# Substitutions in a minibinder against polyphosphate glucokinase

Target, polyphosphate glucokinase: MATETAAKKTAVGIDIGGTGIKGALVDLDEGTLLTDRVKVATPTGAEPPDVLKAVKEVFARLEVEDSATPLGVAFPAIVKNGRTLSAANVSDKWIGFEAEKFFEDGLGREIHFANDADVAGIAEVRYGAARGKDGLILLTTLGTGIGSALLYDGVLIPNTELGHVQRAEHKHDAEHYAAYSAMEREKLDFPKWAKRLQWYYSYLEFLFSPDLFIVGGGVSKHADEFLPLLDLHTPIVPAVHRNNAGIIGAAALAAPIREALPARTA

Starting binder, 78 residues: SKTEKEKRKEQAALLLIRANAFVRANEEIKKFSGEDARIRRRRAIGDGFKVVAEAAEYDAESELLKRMKAYLEEEAAQ

Here is the predicted structure of the unmutated complex.
């Protein structure tokens, strides 16, 4: 006698980035990958038809047998009502584009479609540092740019784009000054980079008074080298999910959201 | 240097940025149903009211404050 299917909730997460497109089947109970990651290069120029072709390749290689398996897709843009509204590391043809419908038509299935930093926030709410946390939480990802996700009582407030804040004393936006790419470009050590992060997180404290900062991105594995150098009133902790946050968060997005509100702790 | 009036308007504006986060949280929570959603929505509206009340101590005449207060009152009545 089989006790199959109802015992495991799974979804596919696909993380579209400026350099690579990655996907896996995810165990929604544990927030872990059930398959190896499938990775392809993001097509040069990253135009919608070429990106769709790459996404179809990733999805096909995952060999998902159940047509009802939910699919979540993270994208490096502002996403509202299935439409992409910005383009930083992809073609300008995405600006104003009906991306969700385009992907659904090409894949022959419904998808759940959201900003890449926002899905990293979902991963932390469901499986990481924001799990069971009330209040206003601000996740930032520190990489080539700065991504942001704002959460209240475990509910995502989407499309914050706080890497693009700009104070009058700076010629460029905050991510140009404080992202991990700024550290690499200017060959800063962690103490010098931490001074820039101090400026950035103090400004976010000033604007939002959040209850918790979470720091994601690959550099968060070095959190002990820079987070202790910050002097903030707000607690700041590294993200639990790093390289797989986009895949896991996109898959979690695809779960029924109405039943996925965080339970209140006692 | 900044006048006292300008400082008070700035403080109210900062508080209204935080209040707007609770306004936006309420709009996201409304996409869900059930008792947990109702409780979280009420909490978001309540947190919004607290911050708007604090902002009014600095600049009660702010048009943004008046709009946010009206929004919260309408949402609380539902």
């Amino acid at each position: 006698m089989a006790t199959e299917t109802a015992a495991k909730k799974t979804a596919v997460g696909i993380d579209i980035g400026g350099t690579g497109i990655k996907g896996a089947l995810v165990d929604l109970d544990e927030g872990t990958l059930l398959t190896d990651r499938v990775k392809v290069a993001t097509p040069t120029g990253a135009e919608p038809p070429d990106v769709l072709k790459a996404v179809k390749e990733v999805f096909a290689r995952l060999e998902v047998e159940d047509s009802a398996t939910p699919l979540g897709v993270a994208f490096p843009a502002i996403v509202k009502n299935g439409r992409t509204l910005s383009a930083a590391n992809v073609s300008d043809k995405w600006i104003g584009f009906e991306a969700e419908k385009f992907f659904e038509d090409g894949l022959g299935r419904e998808i759940h479609f959201a900003n890449d930093a926002d899905v990293a926030g979902i991963a932390e709410v469901r499986y990481g540092a924001a799990r069971g946390k009330d209040g206003l939480i601000l996740l930032t990802t520190l990489g080539t740019g700065i991504g942001s996700a704002l959460l209240y009582d475990g509910v995502l407030i989407p499309n914050t784009e706080l890497g693009h804040v700009q104070r009058a004393e700076h010629k460029h936006d905050a991510e140009h000054y404080a992202a991990y790419s700024a550290m690499e470009r200017e060959k800063l050590d962690f103490p010098k980079w931490a001074k820039r992060l101090q400026w950035y997180y103090s400004y976010l404290e000033f604007l939002f008074s959040p209850d918790l900062f979470i720091v994601g991105g690959g550099v968060s594995k070095h959190a002990d080298e820079f987070l202790p150098l910050l002097d903030l009133h707000t607690p700041i902790v590294p993200a639990v999910h790093r390289n797989n946050a986009g895949i896991i968060g996109a898959a979690a997005l695809a779960a029924p959201i109405r039943e996925a509100l965080p339970a209140r702790t006692a | 240097s900044k006048t006292e009036k300008e400082k008070r308007k700035e403080q109210a504006a900062l508080l209204l940025i935080r209040a707007n986060a609770f306004v936006r949280a309420n709009e996201e929570i409304k996409k869900f149903s059930g008792e947990d959603a109702r409780i979280r929505r009420r909490r978001a509206i309540g947190d919004g009211f607290k911050v708007v009340a604090e902002a009014a101590e600095y600049d009660a005449e702010s048009e943004l404050l008046k709009r946010m207060k009206a929004y919260l009152e309408e949402e609380a009545a539902q």

The target site combined helical residues (Phe206 to Phe208), strand residues (Leu136, Leu150, Tyr152) and loops around Asp153 to Pro158 and Arg258 to Arg264. The binder's first helix lay along a largely hydrophobic surface, while its second met the target's Tyr152, Asp153 and the loop around Leu261. Residues numbered above 78 always belong to the target.

All structures and binding changes described here were computed, not measured. Each variant was made from, and compared with, the best design so far.

## 1. I17P

Ile17, in the binder's first helix, rested against the target's Phe208. Proline there was predicted to be severely damaging, and no reliable complex emerged. Proline lacks a backbone amide hydrogen, so it may have distorted the helix while also removing a hydrophobic contact.

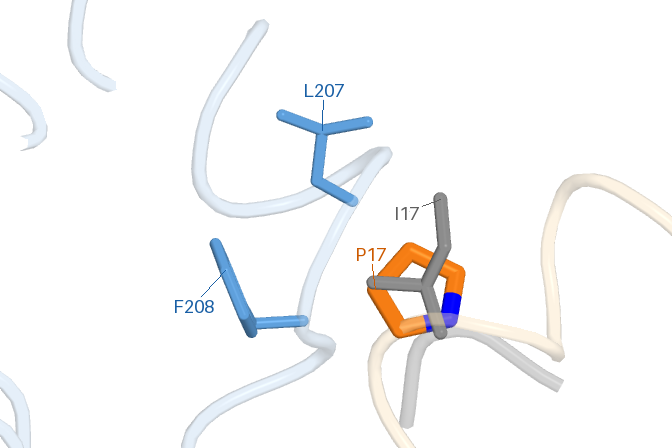
I17P overlaid on the earlier pose, with the old side chain gray, the new one orange, and target Leu207 and Phe208 blue. Throughout, dashed lines are the polar contacts of just the one model drawn; the text counts only contacts that most of the models share.

## 2. I29M + R40A

The binder's Ile29 touched target Val155. Arg40, in the second helix, hydrogen-bonded to the backbone of Asp153 and Pro262 and lay against Leu261 and Pro262. The pair was predicted to be deleterious. Met29 kept Val155 and added Tyr152, but Ala40 made no lasting contact. Losing arginine's reach across two target loops probably outweighed any gain, although neither substitution was tried alone.

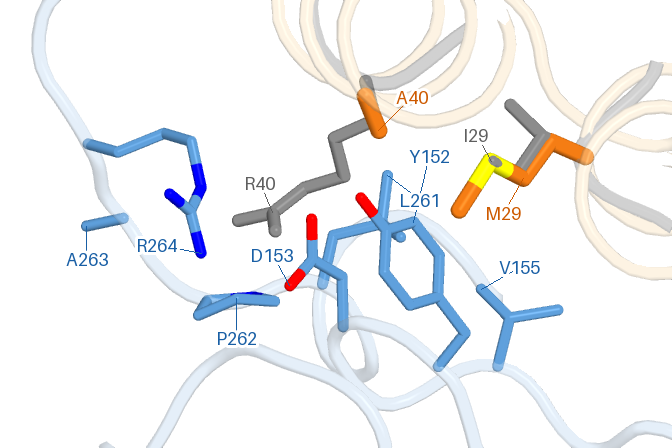
I29M + R40A with target residues including Tyr152, Asp153, Val155, Leu261 and Pro262.

## 3. I39S

Ile39, in the binder's second helix, had no persistent contact with the target. The prediction for serine was neutral. Ser39 also stayed clear, and changes elsewhere, including binder Leu14 reaching Leu207 and Arg40 nearing the like-charged Arg264, brought no net benefit.

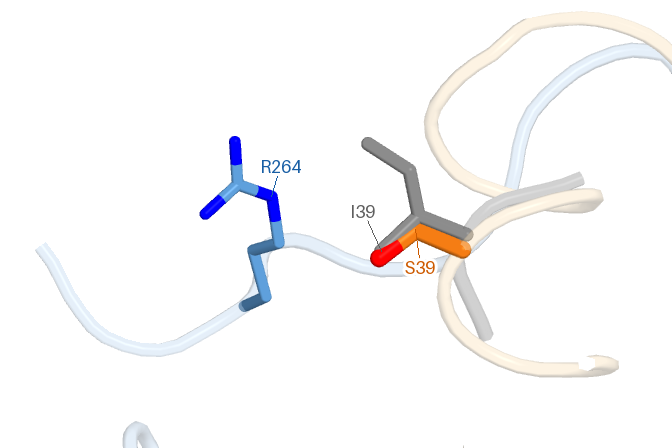
I39S with target Arg264.

## 4. I39L

The same noncontacting Ile39 became leucine. This was predicted to be tolerated, without gain, so the starting design was retained. Leu39 found no steady partner either, which may explain why polar and hydrophobic replacements fared alike.

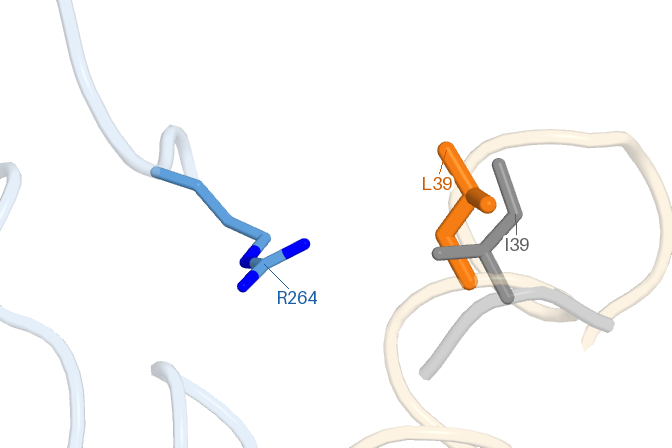
I39L with target Arg264.

## 5. F32W

Phe32, in the loop between the binder's first two helices, leaned on target Leu261. Tryptophan was predicted to be damaging. It touched Val155 and Arg258 instead, and although binder Arg18 gained a salt bridge to Asp211, the larger ring may have fitted less well between the target's loops.

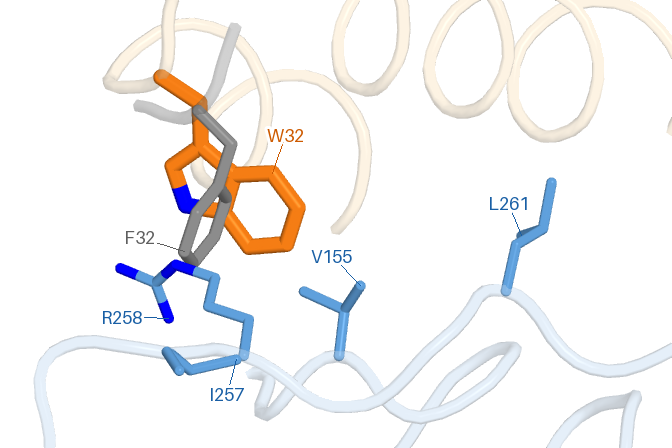
F32W with target Val155, Ile257, Arg258 and Leu261.

## 6. R18Q + A44L

Arg18, in the binder's first helix, hydrogen-bonded to the backbone of target Phe208 and touched Ser209. Ala44, in the second, sat against Tyr152. Together the substitutions were predicted to be strongly deleterious, leaving the binder's placement uncertain. Glutamine may have been too short, or leucine too bulky beside the tyrosine ring.

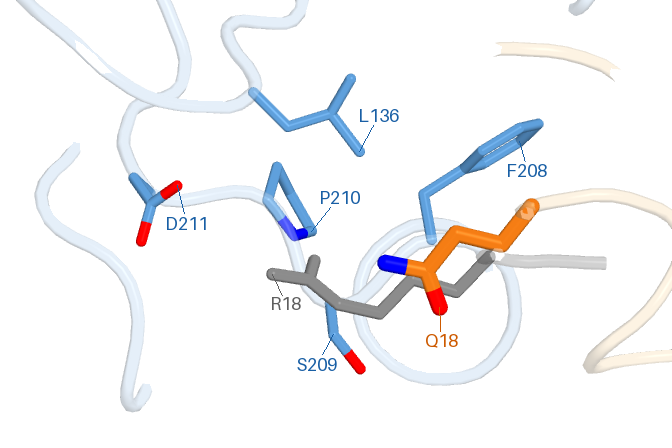
R18Q with target Leu136, Phe208, Ser209, Pro210 and Asp211.

## 7. E28Y

Glu28, late in the binder's first helix, lay against target Pro158. Replacing it with tyrosine was predicted to be highly damaging. No dependable contacts could be read, but a rigid ring may not have fitted where the flexible, charged glutamate did.

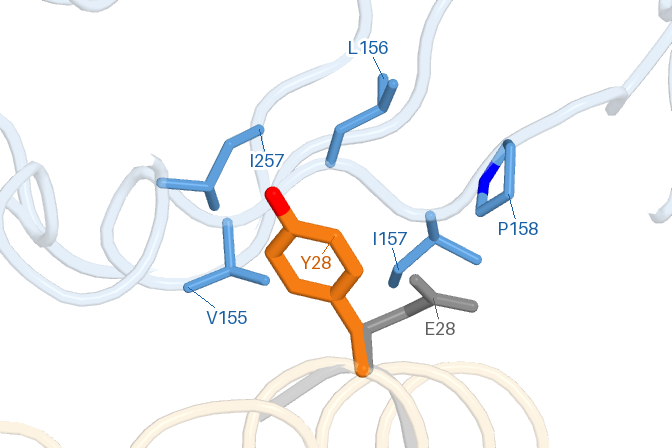
E28Y overlaid on the earlier pose, with target Val155 to Pro158 and Ile257.

## 8. I17Y + E28F

Aromatic rings replaced binder Ile17 and Glu28, the partners of target Phe208 and Pro158 respectively. The predicted effect was strongly deleterious, with no credible bound arrangement. Both rings tried at position 28 had now accompanied large losses, suggesting crowding, though Tyr17 could also have been responsible here.

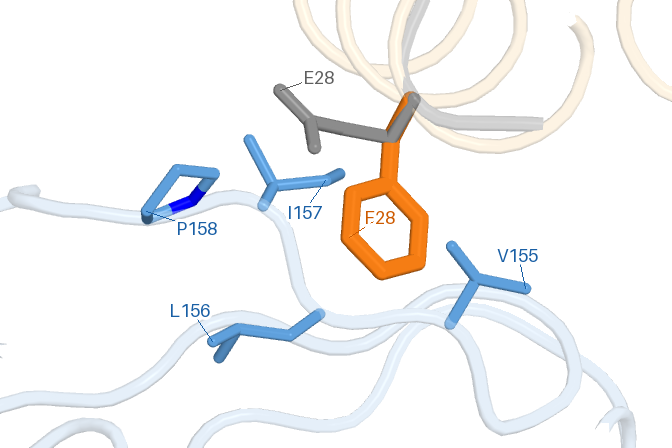
E28F overlaid on the earlier pose, with target Val155 to Pro158.

## 9. A21I + I39E

Ala21, in the binder's first helix, touched only target Leu136, while Ile39 had no regular partner. This pair was predicted to be beneficial and became the best design so far. Ile21 reached Leu136, Leu150 and Phe208, whereas Glu39 made no stable contact. Better filling of that hydrophobic patch was the likeliest explanation, but the two substitutions were not separated.

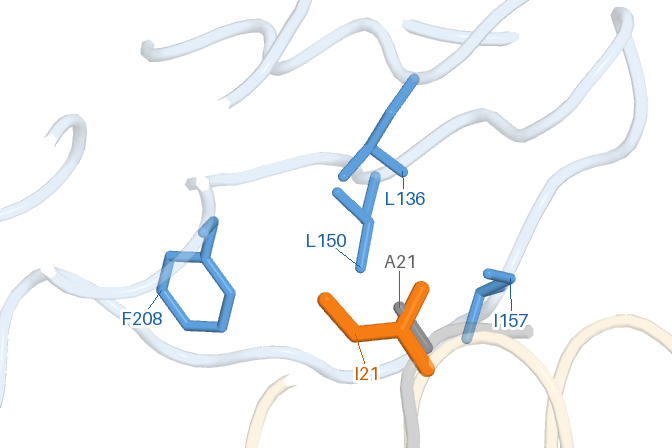
A21I with target Leu136, Leu150, Ile157 and Phe208.

## 10. A44V

With A21I + I39E carried forward, valine replaced binder Ala44 beside target Tyr152. This small addition was predicted to be severely damaging. Val44 still touched Tyr152, so the contacts alone did not explain the loss. Tight spacing between helix and ring would fit both this result and the earlier leucine variant.

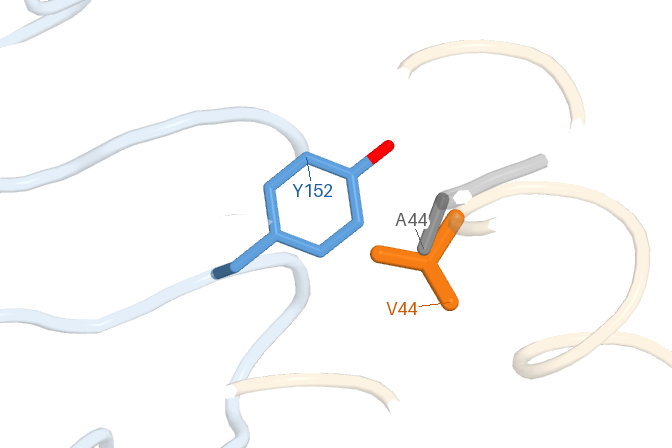
A44V with target Tyr152.

## 11. R18M + R24F

In the best design so far, Arg18 touched target Ser209, while Arg24, on the same helix, lay along Ile157 and hydrogen-bonded to the backbone of Pro158. Exchanging both was predicted to be highly deleterious, and the binder could not be placed reliably. Neither new side chain could donate a hydrogen bond, which may have cost the helix its polar anchoring.

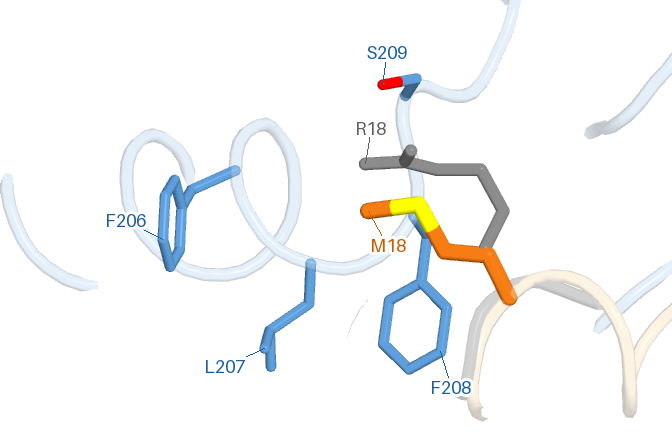
R18M overlaid on the earlier pose, with target Phe206 to Ser209.

## 12. L14P

Leu14, the first contacting residue of the binder's first helix, now touched target Phe206 and Leu207. Proline was predicted to be advantageous and was carried forward. Pro14 kept both partners, and binder Ile29 gained Tyr152. Proline usually disfavors helices, but at the edge of the interface it may have allowed a useful adjustment. The contacts did not settle the cause.

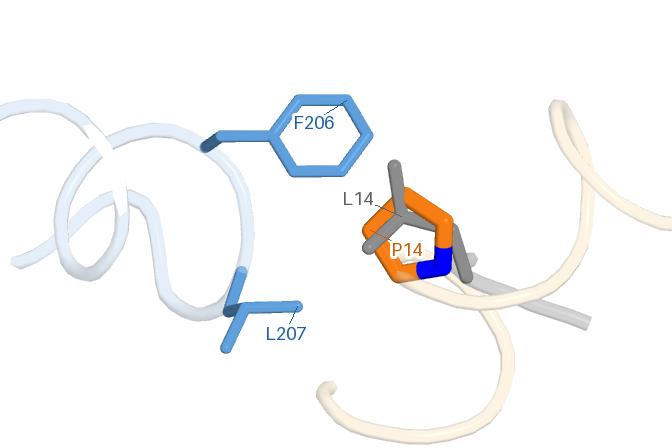
L14P with target Phe206 and Leu207.

## 13. D47E + E73D

Asp47, in the binder's second helix, hydrogen-bonded to target Tyr152, while Glu73, in the third, had no steady target partner. The exchange was predicted to be neutral and was not kept. Glu47 only grazed Tyr152, Asp73 stayed uninvolved, and binder Ile29 lost Tyr152. A new hydrogen bond from binder Arg18 to the backbone of Ser209 may have compensated.

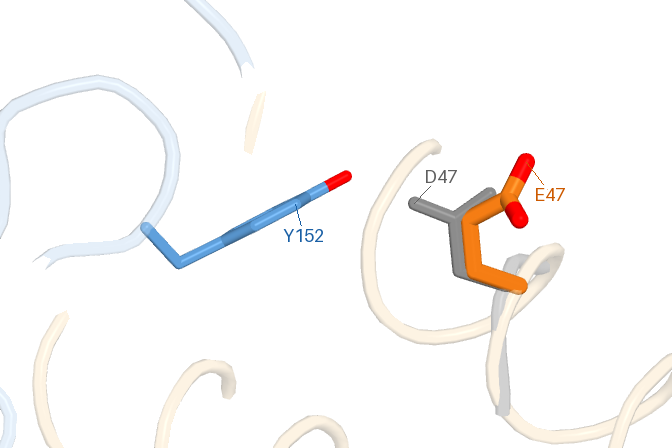
D47E with target Tyr152.

## 14. I21V + F32R

At this stage binder Ile21 contacted Leu150 and Phe208, and Phe32 rested on Arg258, Ala260 and Leu261. Predicted to be beneficial, the combination became the best design so far. Val21 touched Leu136, Leu150 and Phe208, and Arg32 turned to Val155. Binder Glu39 reached Leu261, while Arg40 added Val155 and traded its hydrogen bond to the Pro262 backbone for one to Glu259. Pro14 lost Leu207, and Ile29 lost Tyr152. The binder may have settled into a better overall fit, for which neither substitution could be credited alone.

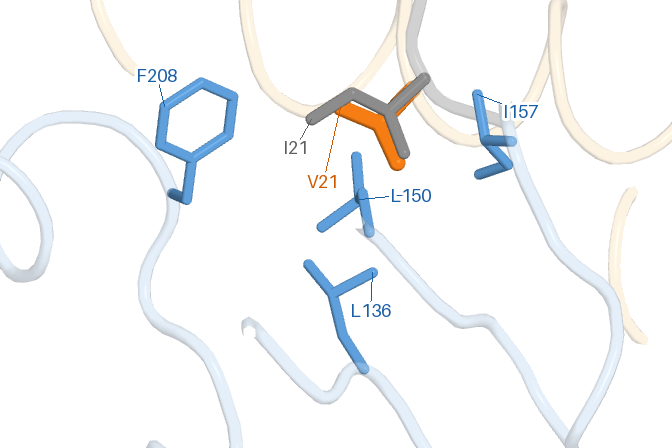
I21V with target Leu136, Leu150, Ile157 and Phe208.

## 15. E39D + A44N

Binder Glu39 now touched target Leu261, and Ala44 met Tyr152 through both close contact and a backbone hydrogen bond. These substitutions were predicted to be strongly damaging, and no trustworthy complex resulted. Asparagine plausibly crowded Tyr152, as suspected for leucine and valine, though shortening Glu39 may have contributed.

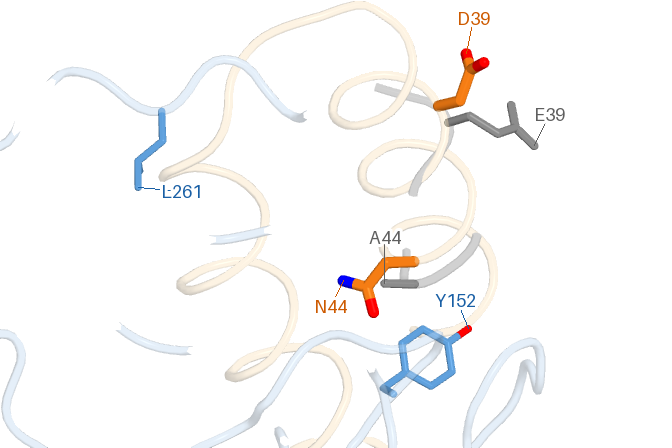
E39D + A44N with target Tyr152 and Leu261.

## 16. I29V + R43L

Binder Ile29 contacted target Val155. Arg43, in the second helix, formed a salt bridge with Asp153, made backbone-mediated hydrogen bonds with Tyr152 and Pro262, and touched Leu261 and the like-charged Arg264. The variant was predicted to be severely deleterious, with its binding geometry unresolved. Leucine could not replace arginine's polar interactions, a likely cost, although the smaller Val29 could also have mattered.

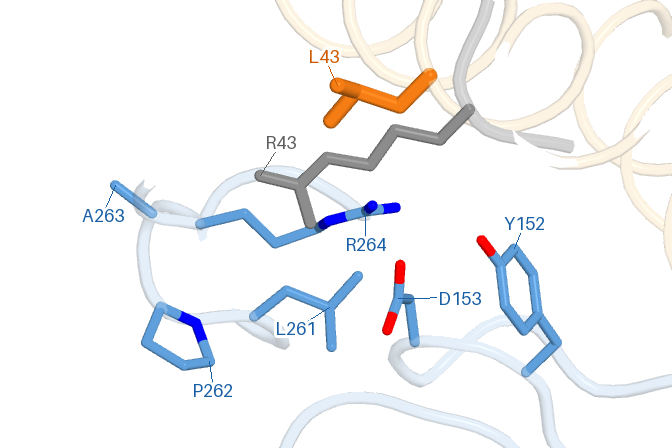
R43L with target Tyr152, Asp153 and Leu261 to Arg264.

## 17. R18I + R32H

Binder Arg18 hydrogen-bonded to the backbone of target Phe208 and touched Ser209, while Arg32 lay against Val155. Replacing both was predicted to be highly damaging and gave no convincing placement. Every variant lacking Arg18 had fared poorly, suggesting that its long, polar side chain mattered, but each also carried a second substitution.

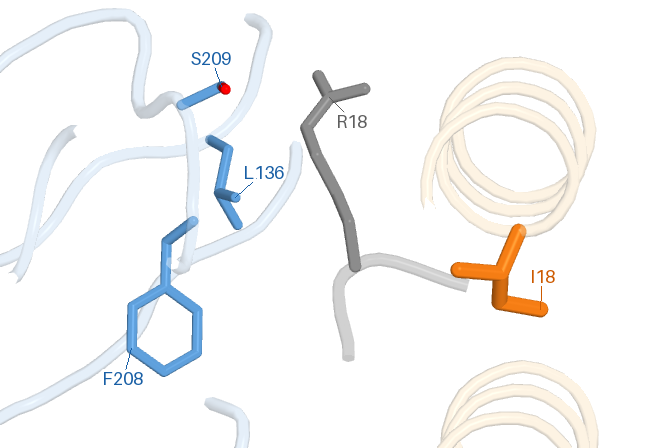
R18I overlaid on the earlier pose, with target Leu136, Phe208 and Ser209.

## The final design and what the predictions favored

The overall best was variant 14, carrying L14P + A21V + F32R + I39E relative to the start. Together these were predicted to be strongly beneficial, and the interface was modelled with confidence.

Final binder: SKTEKEKRKEQAAPLLIRANVFVRANEEIKKRSGEDARERRRRAIGDGFKVVAEAAEYDAESELLKRMKAYLEEEAAQ

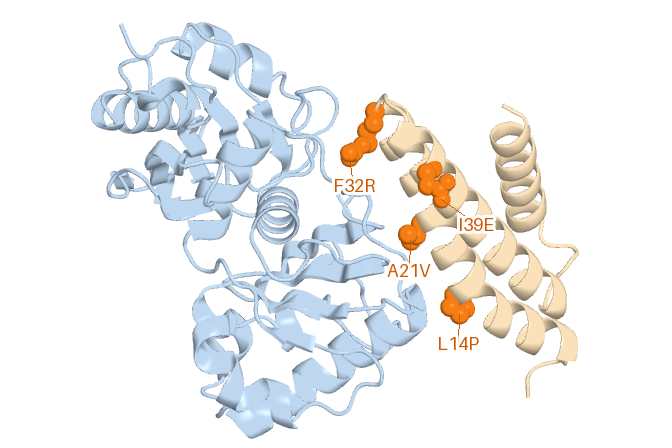
The final complex, with the target pale blue, the binder pale orange, and side chains that differ from the start as orange spheres.

Along the binder's first helix, the predictions favored moderately sized aliphatic side chains: Ile17 against target Phe208, valine or isoleucine at position 21 against Leu136, Leu150 and Phe208, and Ile29 against Val155. Proline suited position 14, beside Phe206. The target's Tyr152 was surrounded by binder Phe22 and Ala25, both untested, along with the hydrogen-bonding Asp47 and Ala44, where a small side chain appeared important.

Around this core, the favored designs kept arginines at binder positions 18, 24, 40 and 43, which reached the target's backbone and, for Arg43, the charge of Asp153. That evidence came from paired substitutions, as did the support for position 21 and Arg32. Position 39 accepted varied side chains while it lay clear of the target.

The predictions argued against proline at binder position 17, aromatic rings at 28, tryptophan at 32, side chains larger than alanine at 44, and giving up the arginines that reached the target's backbone.